# Mutating a minibinder against a nuclear transport factor 2 family protein

The starting design is a 70-residue minibinder that lays two helices against loops and strands of its target, a nuclear transport factor 2 family protein from Bacteroidota (possibly a single domain of it).

Target sequence: MKQIKQTIEAFVKGGDTNDKELLDKVVHPAYQNIQDGFFKEKGIYVISKTEYLDLVDKKTFGGSPRTIHYESLEQMGNIAIAKVVLESKYLKFFSTIVSVFESDRWLVISNIPIVEIKEPIA

Starting design: SLSLEERMEAFAARLRKHYGEVFEDFLRAEREGLPPRGEEDRILFAAFREALKQLFPGDEDAFFELAREQ

Backbone model:
Amino acid sequence: MKQIKQTIEAFVKGGDTNDKELLDKVVHPAYQNIQDGFFKEKGIYVISKTEYLDLVDKKTFGGSPRTIHYESLEQMGNIAIAKVVLESKYLKFFSTIVSVFESDRWLVISNIPIVEIKEPIA
Amino acid sequence: SLSLEERMEAFAARLRKHYGEVFEDFLRAEREGLPPRGEEDRILFAAFREALKQLFPGDEDAFFELAREQ
């Protein structure tokens, strides 16, 4: 549990600080970021580890400090599923984060974010 | 009931109150045709545009002109 949370927190910090090198250490090679929408386009998009690290490195993604609140964390052998609320100044991210234990370490293999704007626009 | 211009003024004032600098950045990006500068701007600017389309369909340019003068 403690090691899983440490991995998840490094994953979040890597995005929040645009730290490609930190992300590379804690993100599994088969990583998929699964989200509804990608820039101006509707639909379900799957973003690979390479794509995600590039987007964060270029500051297209990430860059806003977020606090972490765990709604749940369940471990099933070498797989862990966390439901977290990540909160920045204007946004809340309801994320399902999947981690796997492989080669004596926990790695984030998936993130499924749903974003909410804290103060309604309309 | 409020006029169109009064509703636009109220909405602009609300966005300035809650979003401040981000809303000002949005107005500048729209005027200058600039892309959003990161993920948070991208999400918020898209939400601002969608709200304007819903609240003031066909009158978005009037909103921008009014908001810039406030």

On binder helix 1, F11, H18, Y19 and V22 cover a patch formed by target Y90, E119 and I121. On helix 2, E39 and E40 hydrogen-bond to target loops, while I43 rests against target L91, V115 and I117.

All structures and outcomes here are computed predictions, and real binding may differ. Each candidate is made from the parent, the best design so far.

## 1. E39L and E40D

Would E39L with E40D be a step backward?

Result: No, a predicted step forward. L39 keeps target F61 and adds F93, and its backbone pairs with target G62 instead of T60. The shorter D40 retains the hydrogen bond to target S88 and gains one to S64. Either mutation could be responsible, and both enter the parent.

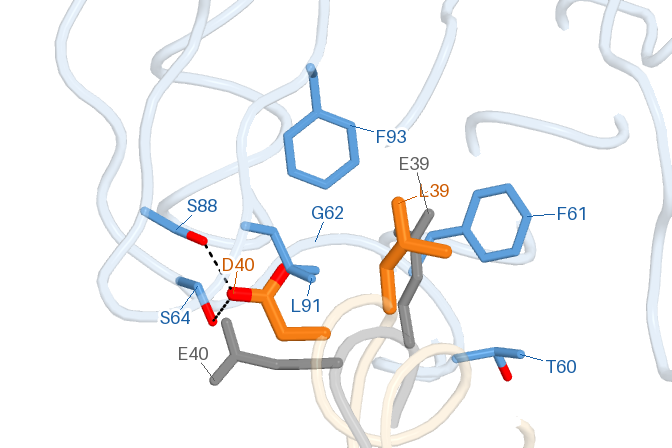
E39L and E40D (old side chains gray, new orange) with target residues in blue, including F61, S64, S88 and F93. Each close-up shows one of several predicted models, with close polar atoms joined by dashes; some don't hold up in repeat predictions, and the text doesn't count them.

## 2. D40Y and R42I

How do D40Y and R42I look for binding?

Result: Poor; predicted binding deteriorates sharply. Y40 reaches target Y90 but gives up the hydrogen bonds to S64 and S88, while I42 still meets target F39. A bulky ring probably suits those serines less than a carboxylate does.

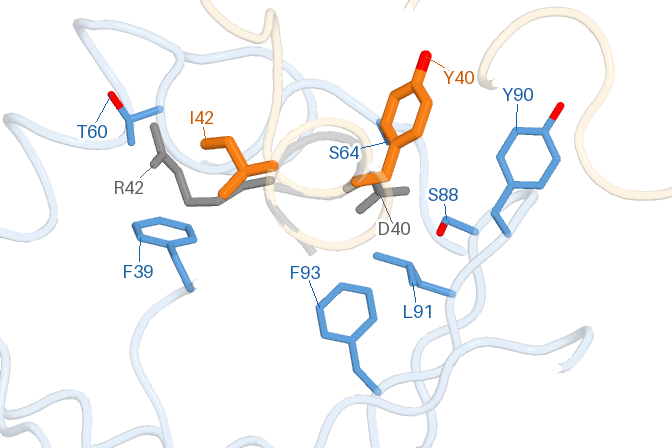
D40Y and R42I beside target F39, S64, S88 and Y90.

## 3. H18R and G38W

Would H18R with G38W help or hurt the interaction?

Result: Hurt, and badly, in the prediction. In the parent, H18 leans on target E119 and G38 shares a backbone hydrogen bond with target K59. The candidate cannot be placed reliably, so contacts do not reveal the cause.

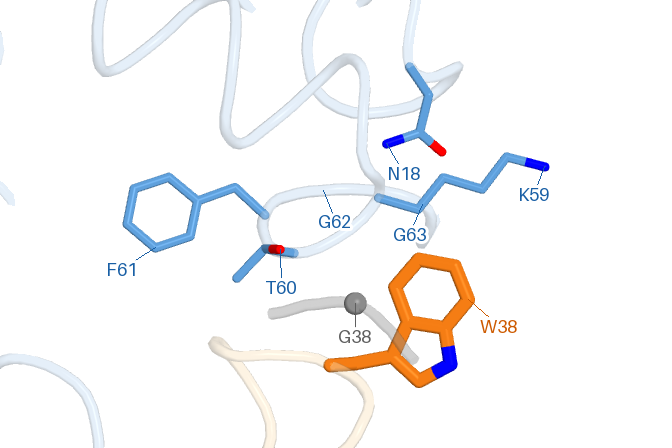
G38W beside target K59, T60, F61 and G62.

## 4. Y19V and I43L

Are Y19V and I43L harmful or helpful to the complex?

Result: Very harmful, as modelled. Y19 spans target Y90, E119 and I121, and I43 fits against target L91, F93 and V115. No dependable arrangement emerges after mutation; valine may be too short, or leucine poorly shaped for the strands.

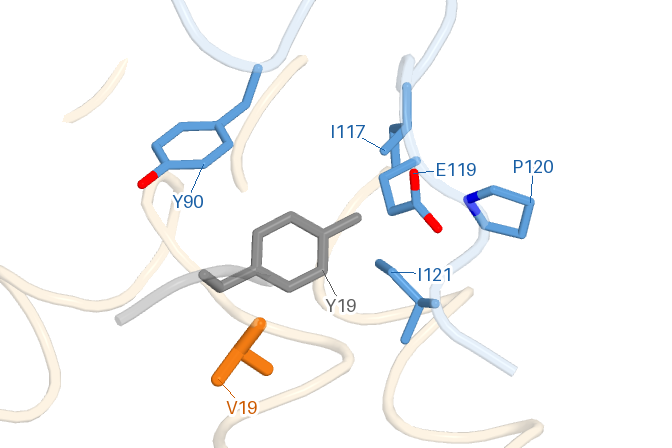
Y19V overlaid on the parent's pose, with target Y90, E119 and I121.

## 5. H18V and G38L

Would H18V with G38L set this binder back?

Result: Yes, expected binding worsens greatly. The docking is too uncertain to show what replaces the contacts with target E119 and K59. As in candidate 3, positions 18 and 38 change together, so neither can be blamed alone.

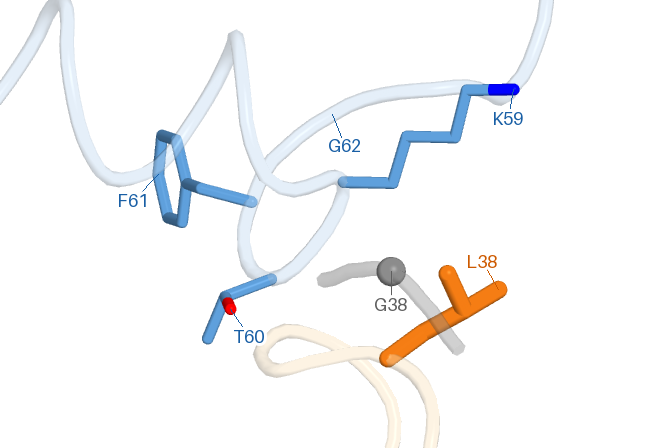
G38L beside target K59, T60, F61 and G62.

## 6. H18S and R42W

How does binding look with H18S and R42W?

Result: Unremarkable, with predicted binding about unchanged. S18 only grazes target E119, where histidine rested, and binder R14 loses its salt bridge to that glutamate. W42 keeps target F39 and engages T60. Losses and gains may cancel, and the parent stays.

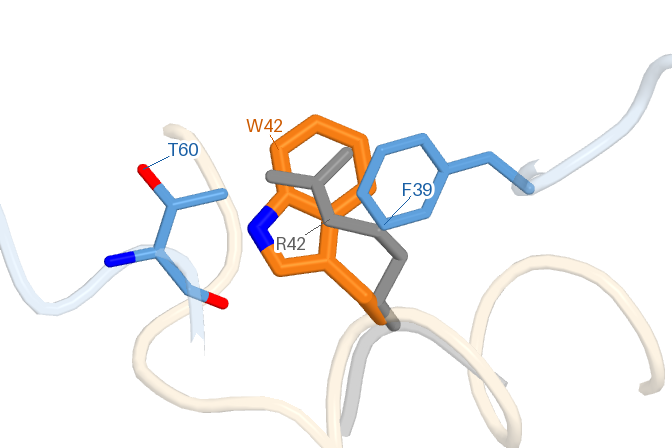
R42W beside target F39 and T60.

## 7. D40N and R49A

Would D40N with R49A help or hurt?

Result: Hurt, by a large predicted margin. N40 loses aspartate's hydrogen bonds to target S64 and S88, suggesting that the charged group is the better acceptor. R49A removes a positive charge near target K40, which ought to ease repulsion, though it may have costs of its own.

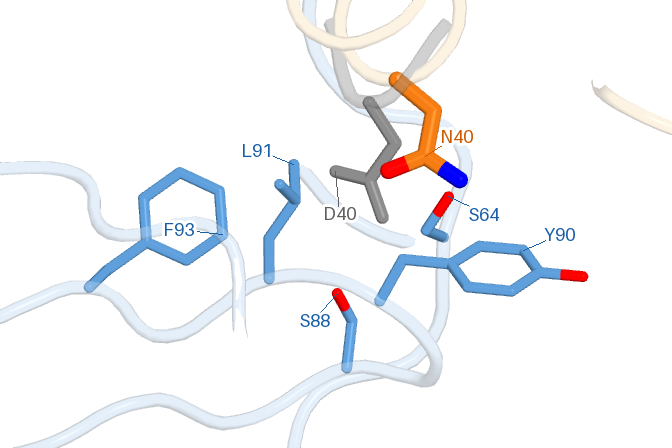
D40N beside target S64, S88 and L91.

## 8. V22L and I43R

Is pairing V22L with I43R harmful or helpful?

Result: Severely harmful to computed binding. V22 touches target Y90, and I43 covers hydrophobic target L91, F93 and V115. Burying a charge there would probably be costly, but the candidate yields no trustworthy structure to confirm this.

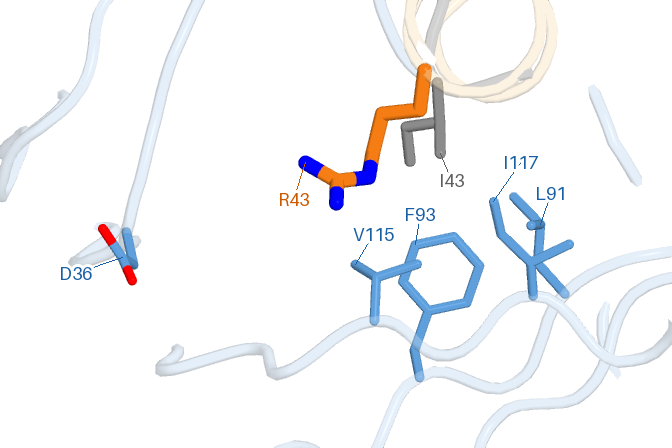
I43R overlaid on the parent's pose, with target L91, F93 and V115.

## 9. L15D and R37V

Would L15D with R37V be a step backward?

Result: Yes, predicted binding falls steeply. L15 and R37 only brush target I121 and K59, respectively, so the old contacts explain little, and the new ones are unresolved. Aspartate may destabilize helix 1 or sit poorly beside the target's isoleucine.

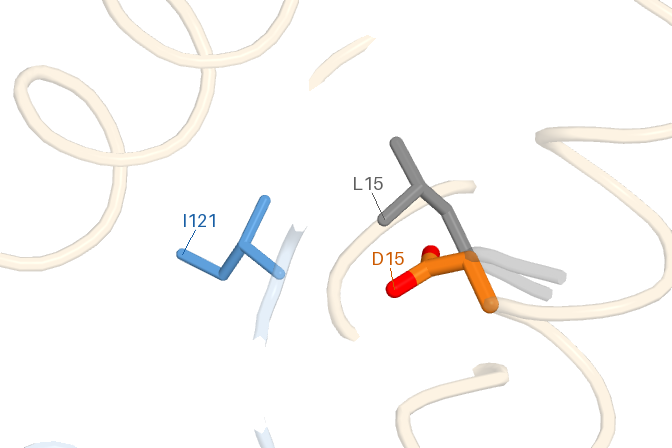
L15D overlaid on the parent's pose, with target I121.

## 10. H18R and L44Q

How do H18R and L44Q look for binding?

Result: Poor; modelled binding is far weaker. H18 meets target E119, and L44 nestles against target Y90, L91 and I117. The candidate's placement is uncertain. A polar amide plausibly fits that greasy patch badly, although H18R may contribute.

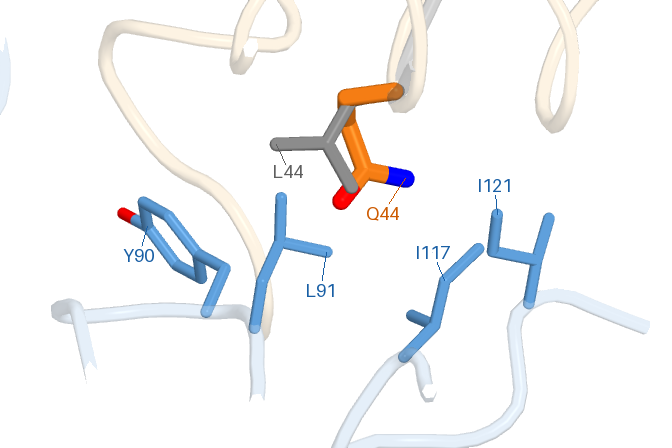
L44Q overlaid on the parent's pose, with target Y90, L91 and I117.

## 11. Y19N and G38M

Would Y19N with G38M help or hurt the interaction?

Result: Hurt, and heavily, according to the prediction. The mutations remove the ring lying against target Y90, E119 and I121 and add bulk beside target K59. Either could matter, and no clear binding mode remains to distinguish them.

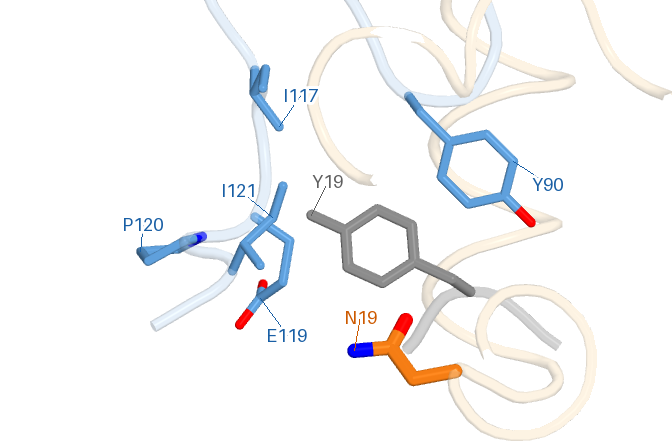
Y19N overlaid on the parent's pose, with target Y90, E119 and I121.

## 12. L39Q and R42A

Are L39Q and R42A harmful or helpful to the complex?

Result: Neither; the prediction is roughly neutral. Q39 gives up target F61 and F93 and shifts its backbone bond from G62 to T60, while binder G38 loses its bond to target K59. A42 still reaches target F39. Neither leucine nor arginine seems essential here, but the parent is kept.

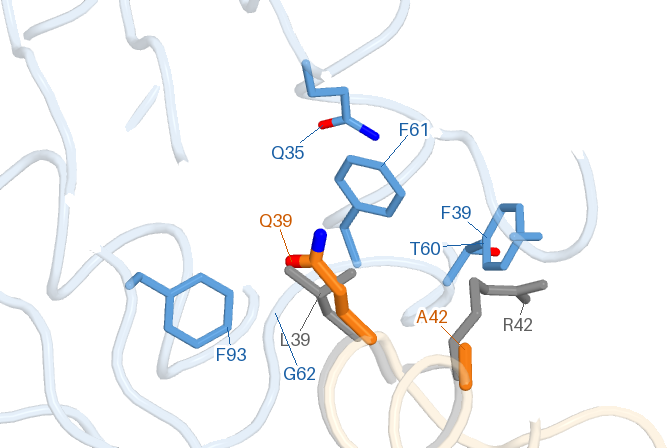
L39Q and R42A beside target F39, T60, F61 and F93.

## 13. H18N and Y19F

Would H18N with Y19F set this binder back?

Result: No, predicted binding advances. F19 loses tyrosine's hydrogen bond to the target E119 backbone but adds contacts with I117 and P120. N18 stays against target E119 and bonds to the P120 backbone, while binder L15 settles onto target I121. Together these gains apparently outweigh binder R14 losing its salt bridge and hydrogen bonds. Both mutations join the parent.

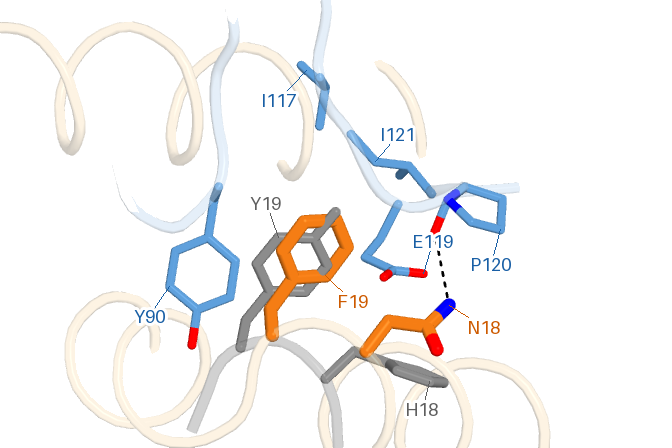
Y19F and H18N beside target Y90, I117, E119, P120 and I121.

## 14. R37W and L39Y

How does binding look with R37W and L39Y?

Result: Poor; expected binding declines. W37, like arginine, only skims target K59. Y39 extends leucine's contacts to target F39, L91 and V115, but binder I43 shifts from target F93 and V115 toward I117. The larger ring may be displacing a useful neighbour.

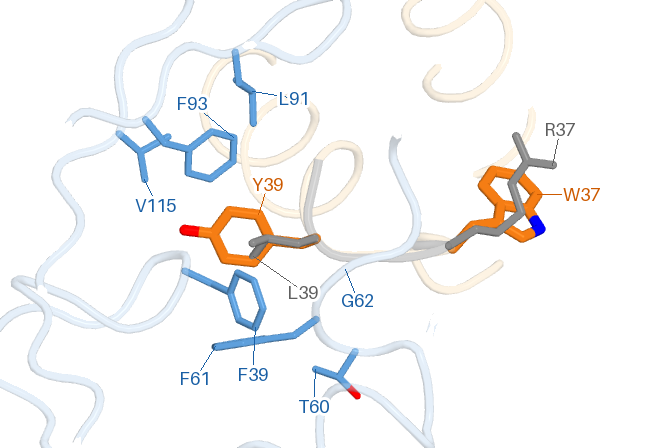
L39Y and R37W with target F39, F61, F93 and V115.

## 15. F19K and R42Q

Would F19K with R42Q help or hurt?

Result: Hurt, as modelled. K19 hydrogen-bonds to the backbone of target K118 and E119 but loses I117 and P120. Binder R14 regains its bonds to the target backbone as binder N18 loses its own, and Q42 keeps most of arginine's contacts. The new polar bonds seem not to make up for the ring.

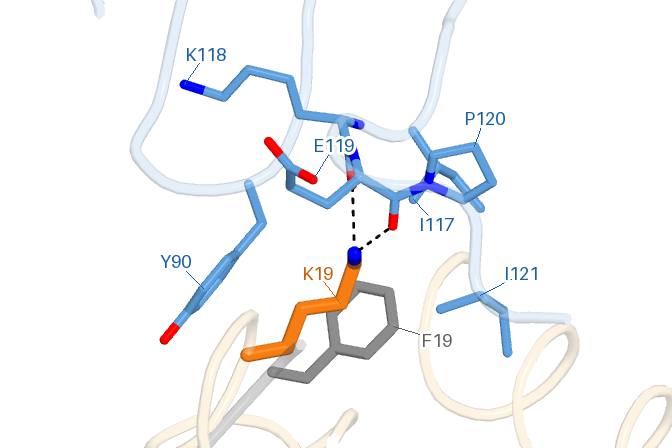
F19K beside target Y90, I117, K118 and E119.

## 16. F11L and E21W

Is pairing F11L with E21W harmful or helpful?

Result: Strongly harmful to predicted binding. F11 lies against target I121, and E21 forms a salt bridge with target K89. Leucine offers less surface and tryptophan no charge, so either may contribute, though the resulting complex is too uncertain to interpret.

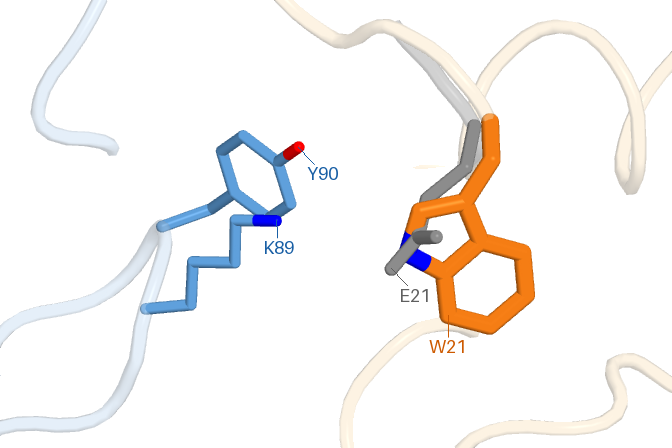
E21W overlaid on the parent's pose, with target K89 and Y90.

## 17. E21D and G38N

Would E21D with G38N be a step backward?

Result: No, a computed step forward. D21 keeps the salt bridge to target K89 and adds a hydrogen bond to Y90. N38 trades the backbone bond with target K59 for contact with G63, and binder R49 no longer sits near the like-charged target K40. Their separate effects are unknown, and both mutations are kept.

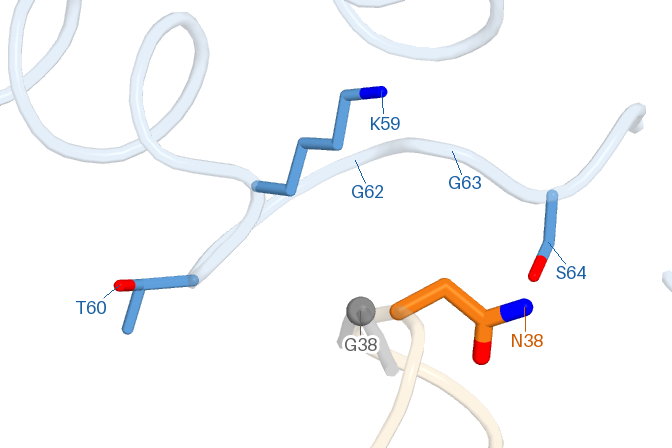
G38N beside target K59, G62, G63 and S64.

## What this target wants

Candidate 17 is the best design overall. It carries H18N, Y19F, E21D, G38N, L39 in place of E39, and E40D, and is predicted to bind far better than the start, with a confidently modelled interface.

Final design: SLSLEERMEAFAARLRKNFGDVFEDFLRAEREGLPPRNLDDRILFAAFREALKQLFPGDEDAFFELAREQ

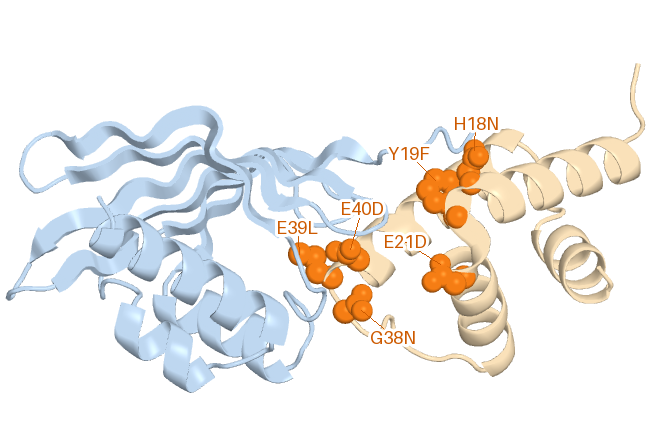
The final complex, with the target pale blue, the binder pale orange and side chains that differ from the start as orange spheres.

On helix 1, the predictions favor an aromatic ring at 19, against target Y90 and the stretch from I117 to I121. Beside it they favor a small polar residue at 18 and an acid at 21, facing target K89. Hydrophobic F11 and L15, with F48 from helix 2, surround target I121.

On helix 2, they favor a carboxylate at 40 for target S88, and aliphatic I43 and L44 over target L91, F93, V115 and I117. Binder position 39 accepts leucine or glutamine, and 42 appears tolerant of size.

They disfavor bulky hydrophobic residues at binder position 38, tyrosine at 39, losing the ring at 19 or the acid at 40, and polar or charged side chains at 15, 43 and 44. Because every mutation is tested with a partner, these single-position preferences remain inferences.